# Mutating a nanobody against the copper chaperone CopZ

The target was the copper chaperone CopZ, from Bacillota.

Target sequence: MEKQTFIVEGMSCNHCKNAVETAVGALPGVKTAEVDLAAKQLTVEFDASILSIARIKSAIEEQGYDVA

Starting nanobody, numbered sequentially along the chain: EVQLVESGGGLVQAGGSLRLFCAASGFTVSDYLMAWLRQAPGKRREWVALIDDVGEEDYAKSVKDRFTISRDNAKNTVSLQMNSLKPEDTAIYFCAKRSHDGGDGNLSWGQGTQVTVSS

The predicted pose of the binder on its target:
């Protein structure tokens, strides 16, 4: 189980937080997905044997936000 | 015990409407973010609608203006009104609760209800 923090640009409201957390949380292999709006960060705890960082990043970008 | 039971699925023609229901027990739906997820054959599970603990709603781009999430706090249920259905909406639909202690991305969901949209 790995833990990765992503910097997510454009994420400024609770609406954005809900969308990102729900989209990432629905991915197979994700244990937790928590957004810190003040820090513009998403912290994901996931099973790296079934889910890649690239796929998590793609899921965030599909919601309309840039990952730094 | 936390339980989520989806119902209301079925077969419908393209352009038609369905309303899905989620009966929740063991928790109060208005205290949590509640979501509808769907999983089409050969596809990953994706969220389509959500309503958070302060009543803010959001929708996936593919269903916006066609789907409406609502909750009935008196009945402790969440529903999804689906209008203008398309064949690509065919999927198993799951009612999900975002929980601090949940597995699978802090989400818990039920068994699902099948929606099939024929062209």
């Amino acid at each position: 189980m790995e833990k990765q923090t992503f910097i997510v640009e454009g994420m400024s409201c609770n609406h954005c937080k809900n969308a990102v957390e729900t989209a990432v949380g629905a991915l197979p292999g994700v244990k937790t997905a928590e957004v810190d709006l003040a820090a513009k960060q998403l912290t994901v705890e996931f099973d790296a044997s079934i889910l890649s960082i690239a796929r998590i990043k793609s899921a965030i970008e599909e919601q309309g936000y840039d990952v730094a | 015990e936390v339980q989520l039971v989806e119902s209301g699925g079925g077969l419908v023609q393209a352009g038609g409407s369905l309303r899905l229901f989620c009966a929740a027990s063991g928790f109060t739906v208005s205290d949590y973010l509640m979501a509808w997820l769907r999983q089409a054959p050969g596809k990953r599970r994706e969220w389509v609608a959500l309503i958070d603990d302060v009543g803010e709603e959001d929708y996936a781009k593919s269903v916006k203006d066609r789907f409406t999430i609502s909750r009935d706090n008196a009945k402790n249920t969440v529903s999804l009104q689906m209008n203008s259905l398309k064949p690509e909406d065919t999927a198993i639909y799951f009612c999900a609760k975002r929980s601090h202690d949940g597995g699978d991305g802090n989400l818990s969901w039920g068994q699902g209800t099948q929606v099939t949209v024929s062209s």

All structures and binding changes described here were predicted by a computational model, and none were measured.

## Asp52 to His

The first candidate changed Asp52 to His in the binder's CDR2 loop, where the aspartate hydrogen-bonded to CopZ's Asn14 and Asn18. With histidine in place, predicted affinity fell, and the starting design remained the current lead.

The model could not place this variant reliably. A small carboxylate accepts hydrogen bonds well from asparagine amides, and a bulkier, mostly neutral ring was probably a poor substitute.

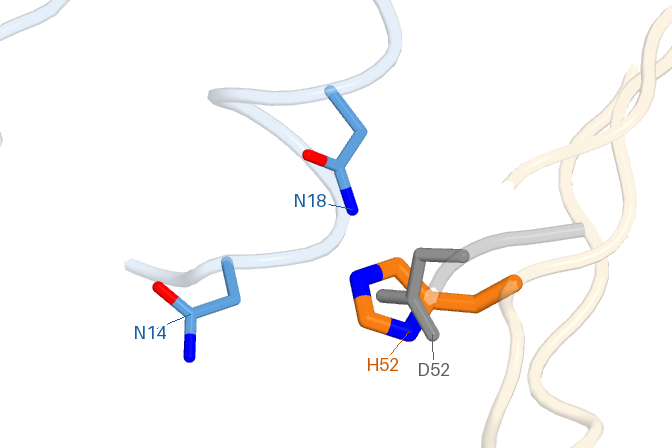
Asp52 to His beside CopZ's Asn14 and Asn18, with the old side chain in gray, the new one in orange and target residues in blue. In every panel, a dashed line is a polar contact in that particular model; the text counts only contacts that most of the models share.

## Glu56 to Gln

The binder's Glu56, also in CDR2, only grazed CopZ's Asn14 and His15. The Glu56 to Gln variant kept about the same predicted affinity and was not carried forward.

Glutamine brushed His15, while the binder's framework residue Arg44 gained a salt bridge to CopZ's Glu62. The charge at position 56 seemed to matter little.

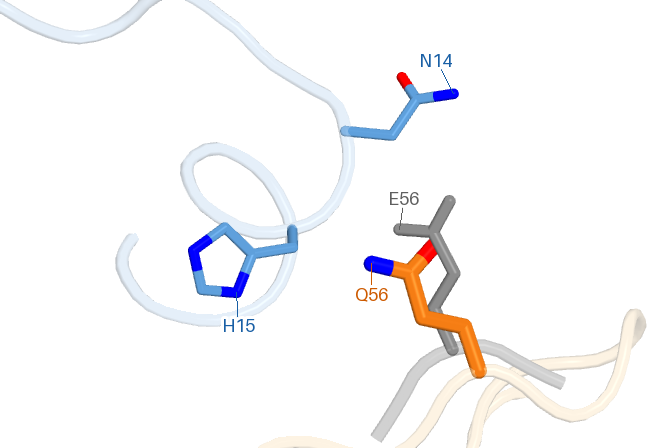
Glu56 to Gln, with CopZ's Asn14 and His15.

## Leu50 to Pro

Leu50, in the binder's CDR2, rested against Asn18 and Thr22 on a CopZ helix. In the modelled complex, the Leu50 to Pro variant bound less favorably than the current lead and was dropped.

No dependable pose emerged. Proline has less reach than leucine and constrains the backbone, so it may have both removed packing and distorted the local structure.

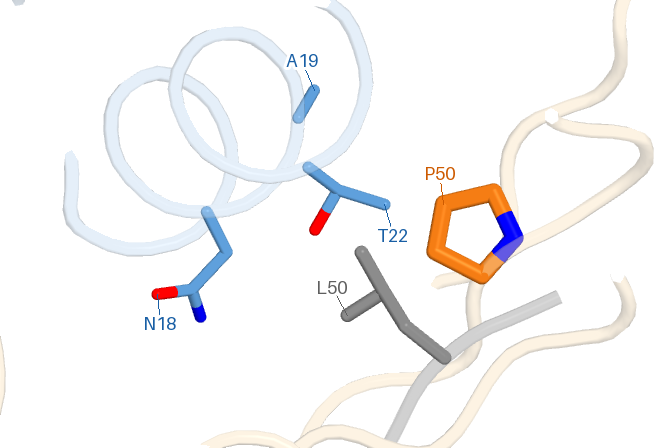
Leu50 to Pro near CopZ's Asn18, Ala19 and Thr22.

## Glu56 to Ser

Glu56 to Ser shortened the CDR2 side chain that skimmed CopZ's Asn14 and His15. With this mutation, the binder was expected to bind about as well as before, and the current lead stood.

Serine formed a hydrogen bond to His15. An exposed hydrogen bond often just replaces one with water, which may be why it brought no clear gain.

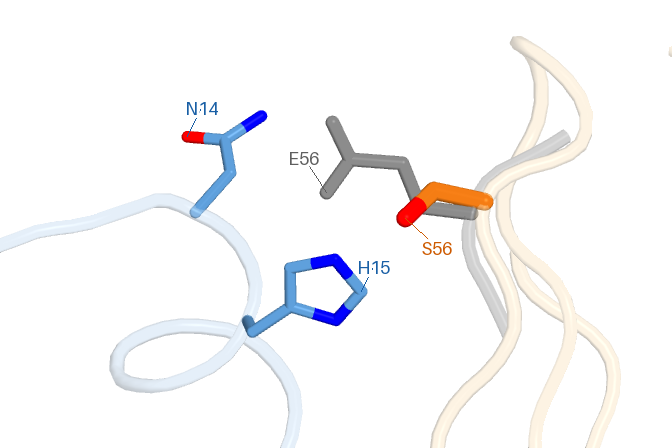
Glu56 to Ser, with CopZ's Asn14 and His15.

## Gly105 to Tyr

In the binder's CDR3, Gly105 made backbone-to-backbone hydrogen bonds with CopZ's Val30 and Lys31. For the candidate carrying Gly105 to Tyr, predicted association was disfavored relative to the current lead, so glycine stayed.

The variant's position on CopZ was uncertain. Where two backbones run this close, a large aromatic ring may be hard to accommodate.

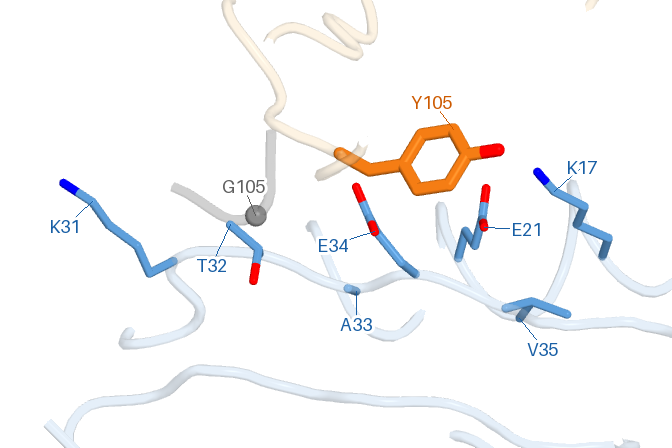
Gly105 to Tyr, overlaid on the earlier design's pose, with CopZ's Lys17, Glu21 and Lys31 through Val35.

## Asp52 to Lys

Asp52 to Lys reversed the charge of the CDR2 residue that bonded to CopZ's Asn14 and Asn18. The computed effect was a reduction in binding, and the mutation was set aside.

The model found no convincing arrangement for the complex. Lysine's long side chain cannot accept hydrogen bonds, so it was unlikely to reproduce the aspartate's contacts.

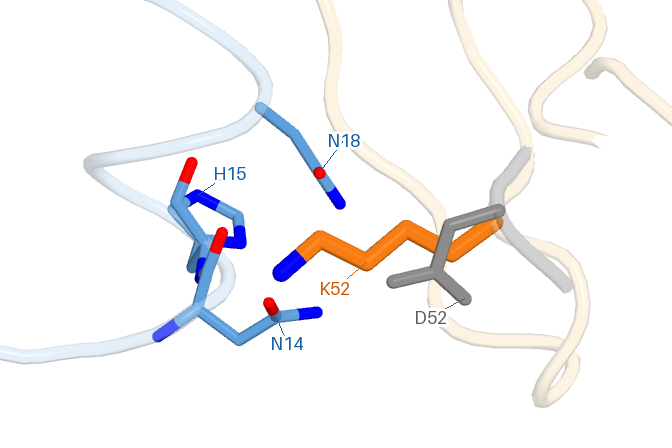
Asp52 to Lys, overlaid on the earlier design's pose, with CopZ's Asn14, His15 and Asn18.

## Asp52 to Leu

Asp52 to Leu offered the same two CopZ asparagines a side chain shaped roughly like aspartate, but nonpolar. When leucine went into the binder, predicted affinity dropped, and Asp52 was retained.

The pose was too uncertain to read contacts from. The result suggested that shape alone was insufficient here, since leucine's side chain cannot form hydrogen bonds.

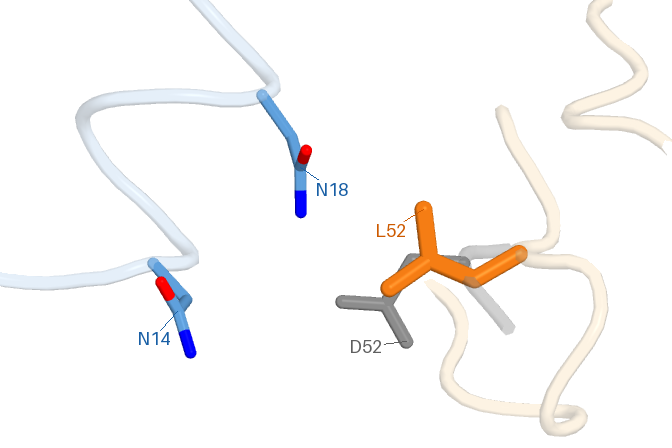
Asp52 to Leu beside CopZ's Asn14 and Asn18.

## Leu50 to Ile

Leu50 to Ile moved the branch point of the CDR2 side chain lying against CopZ's Asn18 and Thr22. The variant gained predicted affinity and became the current lead.

Isoleucine touched the same residues, and the binder's Arg44 picked up a salt bridge to CopZ's Glu62. That bridge had also appeared with Gln56 without a benefit, so a snugger fit against the helix may be the better explanation.

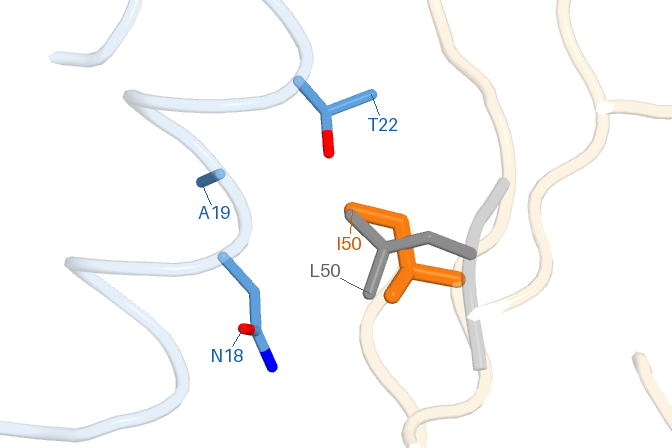
Leu50 to Ile near CopZ's Asn18, Ala19 and Thr22.

## Ile50 to Thr

Ile50 to Thr kept a branched side chain opposite CopZ's Asn18 and Thr22, but made it smaller and polar. In the modelled complex, this variant bound far less favorably than the current lead, which kept Ile50.

It could not be docked with confidence. Together with the leucine and proline results, this pointed to a need for enough hydrophobic bulk to reach the helix.

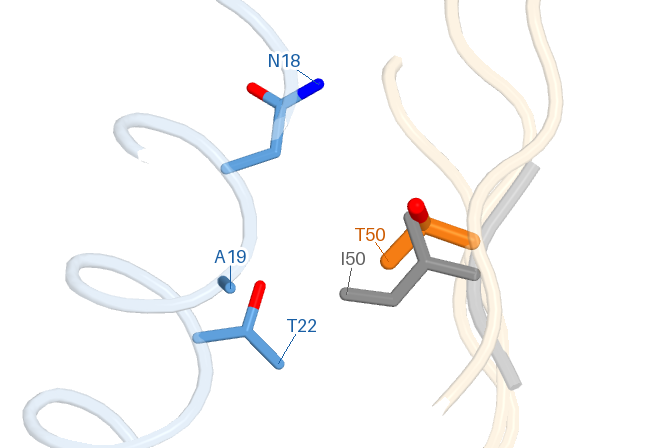
Ile50 to Thr near CopZ's Asn18, Ala19 and Thr22.

## Asp104 to Lys

The binder's Asp104, in CDR3, made only glancing contact with CopZ's Gly25, Val30 and Lys31. With Asp104 to Lys in place, binding was expected to be about the same, and the current lead was unchanged.

The lysine sat near the like charge of CopZ's Lys3. The binder's Gly105 lost its backbone bonds to Val30 and Lys31, and its Asn106 lost the one to Lys31. These apparent setbacks did not explain the even result.

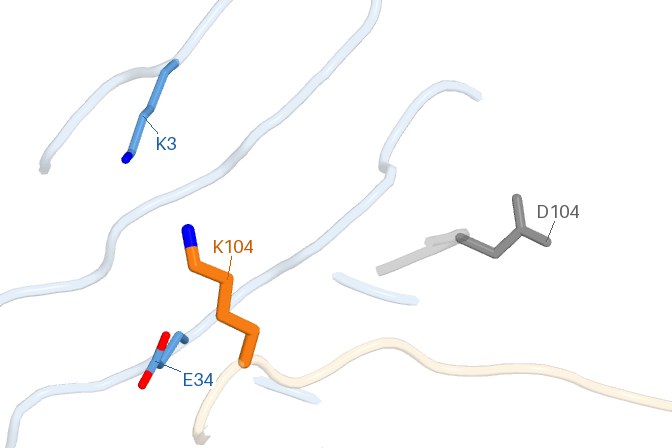
Asp104 to Lys, with the old binder overlaid on the new pose, near CopZ's Lys3 and Glu34.

## Gly105 to Asp

Gly105 to Asp added a small acidic side chain where the CDR3 backbone paired with CopZ's Val30 and Lys31. Predicted association was on par with the current lead, and the mutation was not adopted.

Aspartate gave up those bonds and only grazed Lys31. Apparently neither glycine nor that particular backbone pairing was essential.

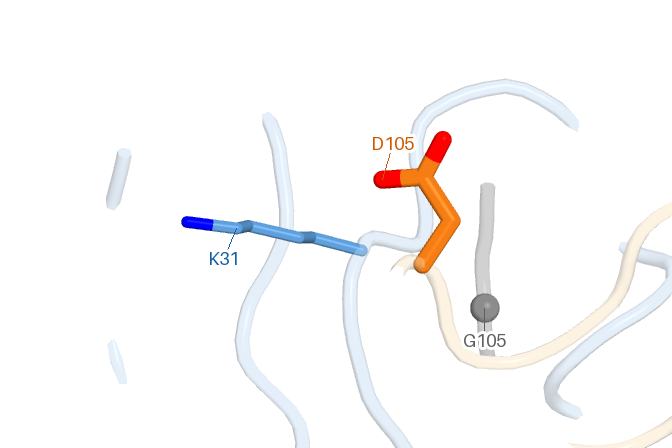
Gly105 to Asp, with the old binder overlaid on the new pose, near CopZ's Lys31.

## Glu57 to Gln and Gly105 to Tyr

This candidate combined Glu57 to Gln in CDR2 with Gly105 to Tyr in CDR3. The glutamate had brushed CopZ's His15, while the glycine had bonded to the target backbone at Val30 and Lys31. The computed effect was a large reduction in binding, and neither mutation was kept.

There was no trustworthy pose to inspect. Tyrosine was the likelier culprit, having hurt on its own earlier, but a contribution from Gln57 could not be excluded.

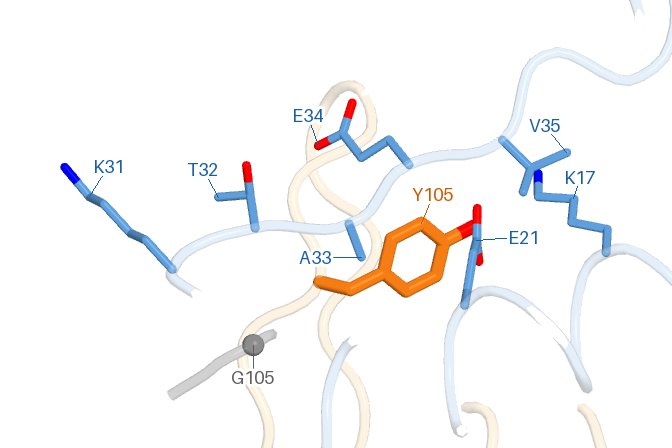
Gly105 to Tyr in the double mutant, overlaid on the earlier design's pose, with CopZ's Lys17, Glu21 and Lys31 through Val35.

## Leu107 to Ile

Leu107, in the binder's CDR3, lay against CopZ's Gly25 and Ala26. When Leu107 to Ile was introduced, predicted affinity fell, so leucine stayed.

The model did not settle on a binding mode. Glycine and alanine present a shallow helical surface, which leucine may cover better because it branches farther from the backbone. The same swap had helped at position 50, so the two isomers were not interchangeable.

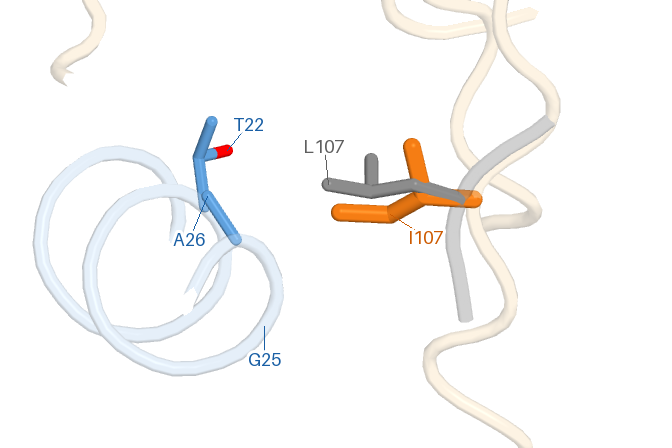
Leu107 to Ile near CopZ's Thr22, Gly25 and Ala26.

## Asn106 to Arg

The binder's Asn106, in CDR3, shared a backbone hydrogen bond with CopZ's Lys31 and leaned on Thr32. The Asn106 to Arg variant gained predicted affinity and became the current lead, with Ile50 retained.

Arginine packed against Lys31 despite their like charges. Meanwhile, the binder's Gly105 switched backbone partners from CopZ's Val30 and Lys31 to Ala33. The benefit may have come from the loop settling farther along the target's strand.

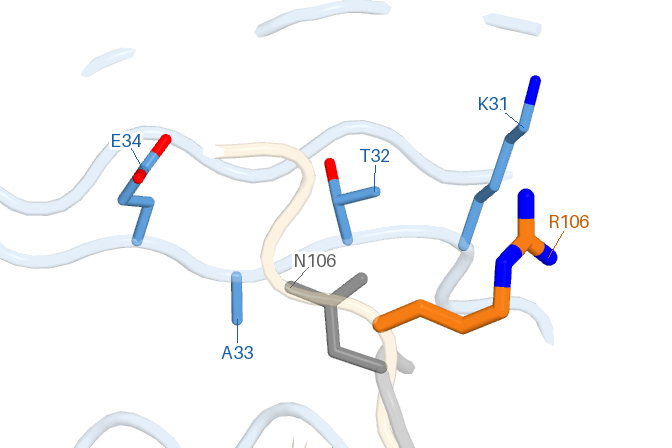
Asn106 to Arg alongside CopZ's Lys31, Thr32, Ala33 and Glu34.

## Asp52 to Gln

In the current lead, Asp52 of CDR2 hydrogen-bonded to CopZ's Asn18. The Asp52 to Gln variant bound less favorably in the modelled complex and was discarded.

Glutamine still bonded to Asn18, and the binder's Arg45 gained contact with CopZ's Ala26, so the contacts alone did not account for the loss. Aspartate's short reach and negative charge, a combination that every replacement lacked, may have been what mattered.

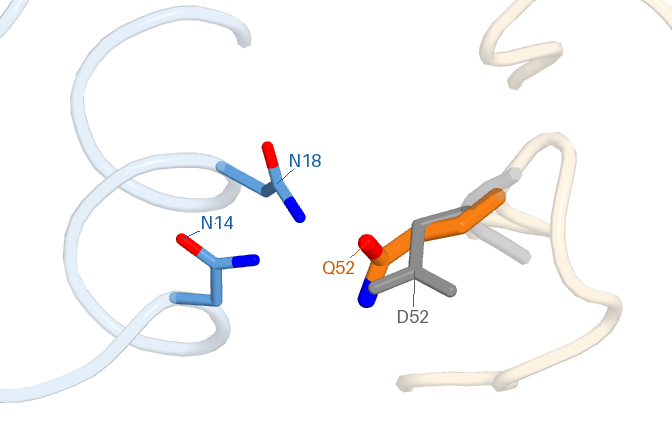
Asp52 to Gln beside CopZ's Asn14 and Asn18.

## Gly105 to Phe

Gly105 to Phe placed a ring on the CDR3 residue now paired with the backbone of CopZ's Ala33. With it, the binder was expected to bind worse, and glycine was retained.

Phenylalanine preserved the backbone bond and pressed against CopZ's Glu21 and Glu34. The binder's Asp104 also gained packing with CopZ's Thr32, and its Arg98 no longer sat near CopZ's Lys17. None of that explained the decline, though a bulky ring might strain the loop or shield the glutamates from water, consistent with the tyrosine results.

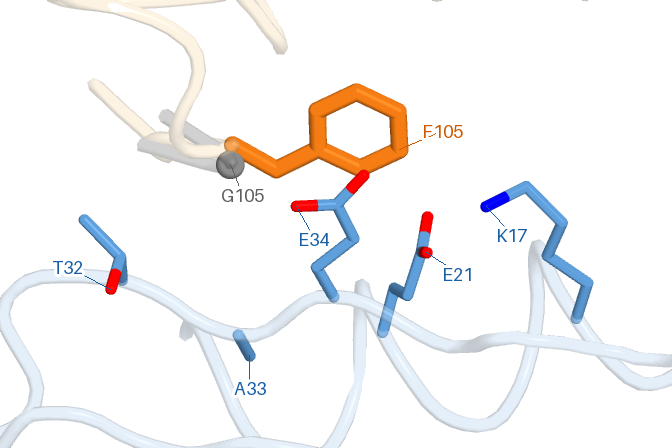
Gly105 to Phe among CopZ's Lys17, Glu21, Thr32, Ala33 and Glu34.

## Asp104 to Glu

By this point, Asp104 in the binder's CDR3 just reached CopZ's Thr32 and Glu34. For the candidate carrying Asp104 to Glu, predicted association was favored, and it became the current lead.

The longer side chain packed against Thr32. CopZ's Glu34 gained a salt bridge from the binder's Arg98 and a hydrogen bond from its His100, while the binder's Arg106 left the like-charged Lys31 of the target. Extra reach probably helped, both directly and by rearranging the loop.

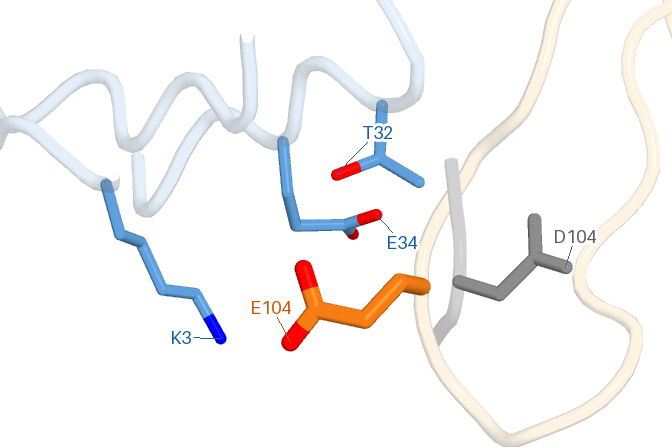
Asp104 to Glu near CopZ's Lys3, Thr32 and Glu34.

## Asp58 to Glu

Asp58 to Glu lengthened a CDR2 side chain that, in the current lead, only skimmed CopZ's His15. The computed effect was a reduction in binding, so Asp58 stayed.

Glutamate hydrogen-bonded to His15 and packed against it, and the binder's Arg45 met CopZ's Ala26. However, the binder's Asp52 lost its bond to CopZ's Asn18, and its Arg106 returned to CopZ's Lys31. The local gain may have cost a more valuable contact at Asp52.

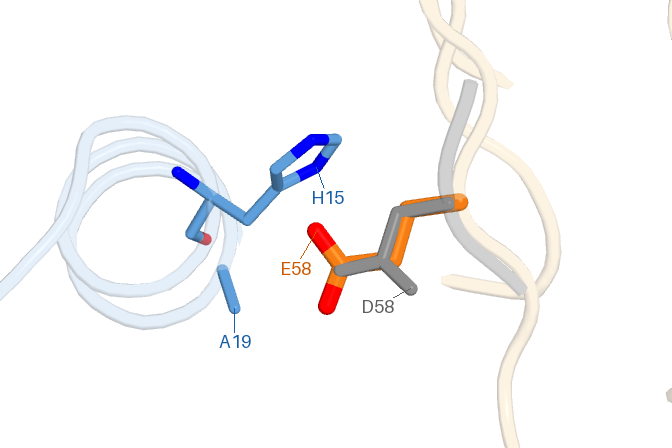
Asp58 to Glu, with CopZ's His15 and Ala19.

## Glu57 to Ile and Glu104 to Gln

Glu57 to Ile in CDR2 and Glu104 to Gln in CDR3 removed two negative charges from the binder. Glu57 had lightly touched CopZ's His15, and Glu104 had rested on its Thr32. With both mutations in, predicted affinity rose, and this candidate became the current lead.

Ile57 still only grazed His15, while Gln104 kept its packing and added a hydrogen bond to Thr32. The binder's Asp58 now bonded to and packed against His15, and its Arg106 sat near CopZ's Lys31 again. The added hydrogen bonds may have helped, but neither mutation was tested alone, so neither could take the credit.

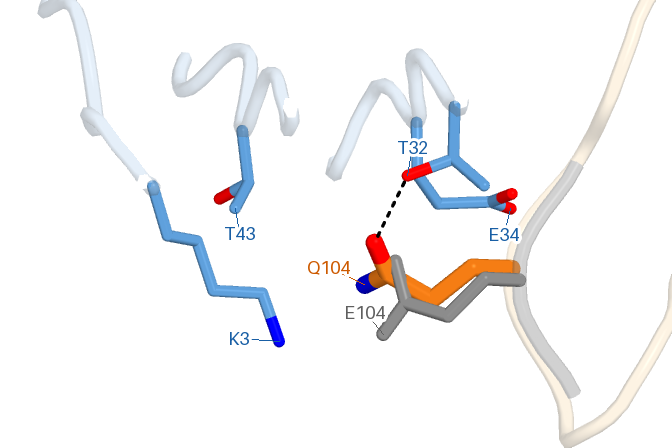
Glu104 to Gln in the double mutant, with CopZ's Lys3, Thr32, Glu34 and Thr43.

## The design with Ile50, Ile57, Gln104 and Arg106

That last candidate was the best overall. It differed from the start by Leu50 to Ile, Glu57 to Ile, Asp104 to Gln and Asn106 to Arg. Its predicted binding was far better than the starting design's, and its interface was modelled with confidence.

Final sequence: EVQLVESGGGLVQAGGSLRLFCAASGFTVSDYLMAWLRQAPGKRREWVAIIDDVGEIDYAKSVKDRFTISRDNAKNTVSLQMNSLKPEDTAIYFCAKRSHDGGQGRLSWGQGTQVTVSS

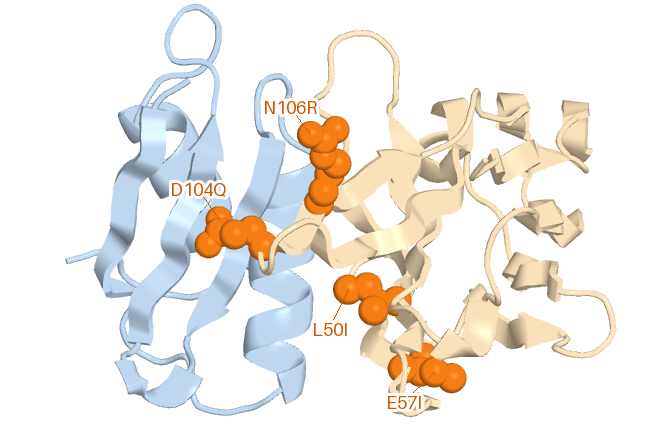
The whole final complex, with CopZ in pale blue, the binder in pale orange and the side chains that differ from the start as orange spheres.

## What CopZ wants from a binder

Along CopZ's helix from Asn14 to Ala26, the predictions favored closely fitted hydrophobic side chains beside short acidic ones. On the binder, that meant isoleucine at 50 against Asn18 and Thr22, leucine at 107 over Thr22, Gly25 and Ala26, aspartate at 52 for Asn14 and Asn18, and aspartate at 58 for His15. The binder's Leu33, Arg45, Trp47 and Trp109 also met this helix, and its Arg44 paired with CopZ's Glu62, though none of these was varied.

Along CopZ's strand from Lys31 to Glu34, the predictions favored a CDR3 with arginine at 106 and a small residue at 105, where glycine bonded to the backbone of Ala33. Binder position 104 did best with enough reach for Thr32, supplied by glutamate or, together with Ile57, by glutamine. The binder's unvaried Arg98 formed salt bridges with CopZ's Glu21 and Glu34, and its His100 also bonded to Glu34.

Binder position 56 tolerated both polar replacements tried. Elsewhere, the predictions argued against replacing Asp52, putting proline or threonine at 50, lengthening Asp58, placing an aromatic ring at 105 or using isoleucine at 107. Extra contacts alone were an unreliable guide, since several candidates added them and still lost predicted affinity.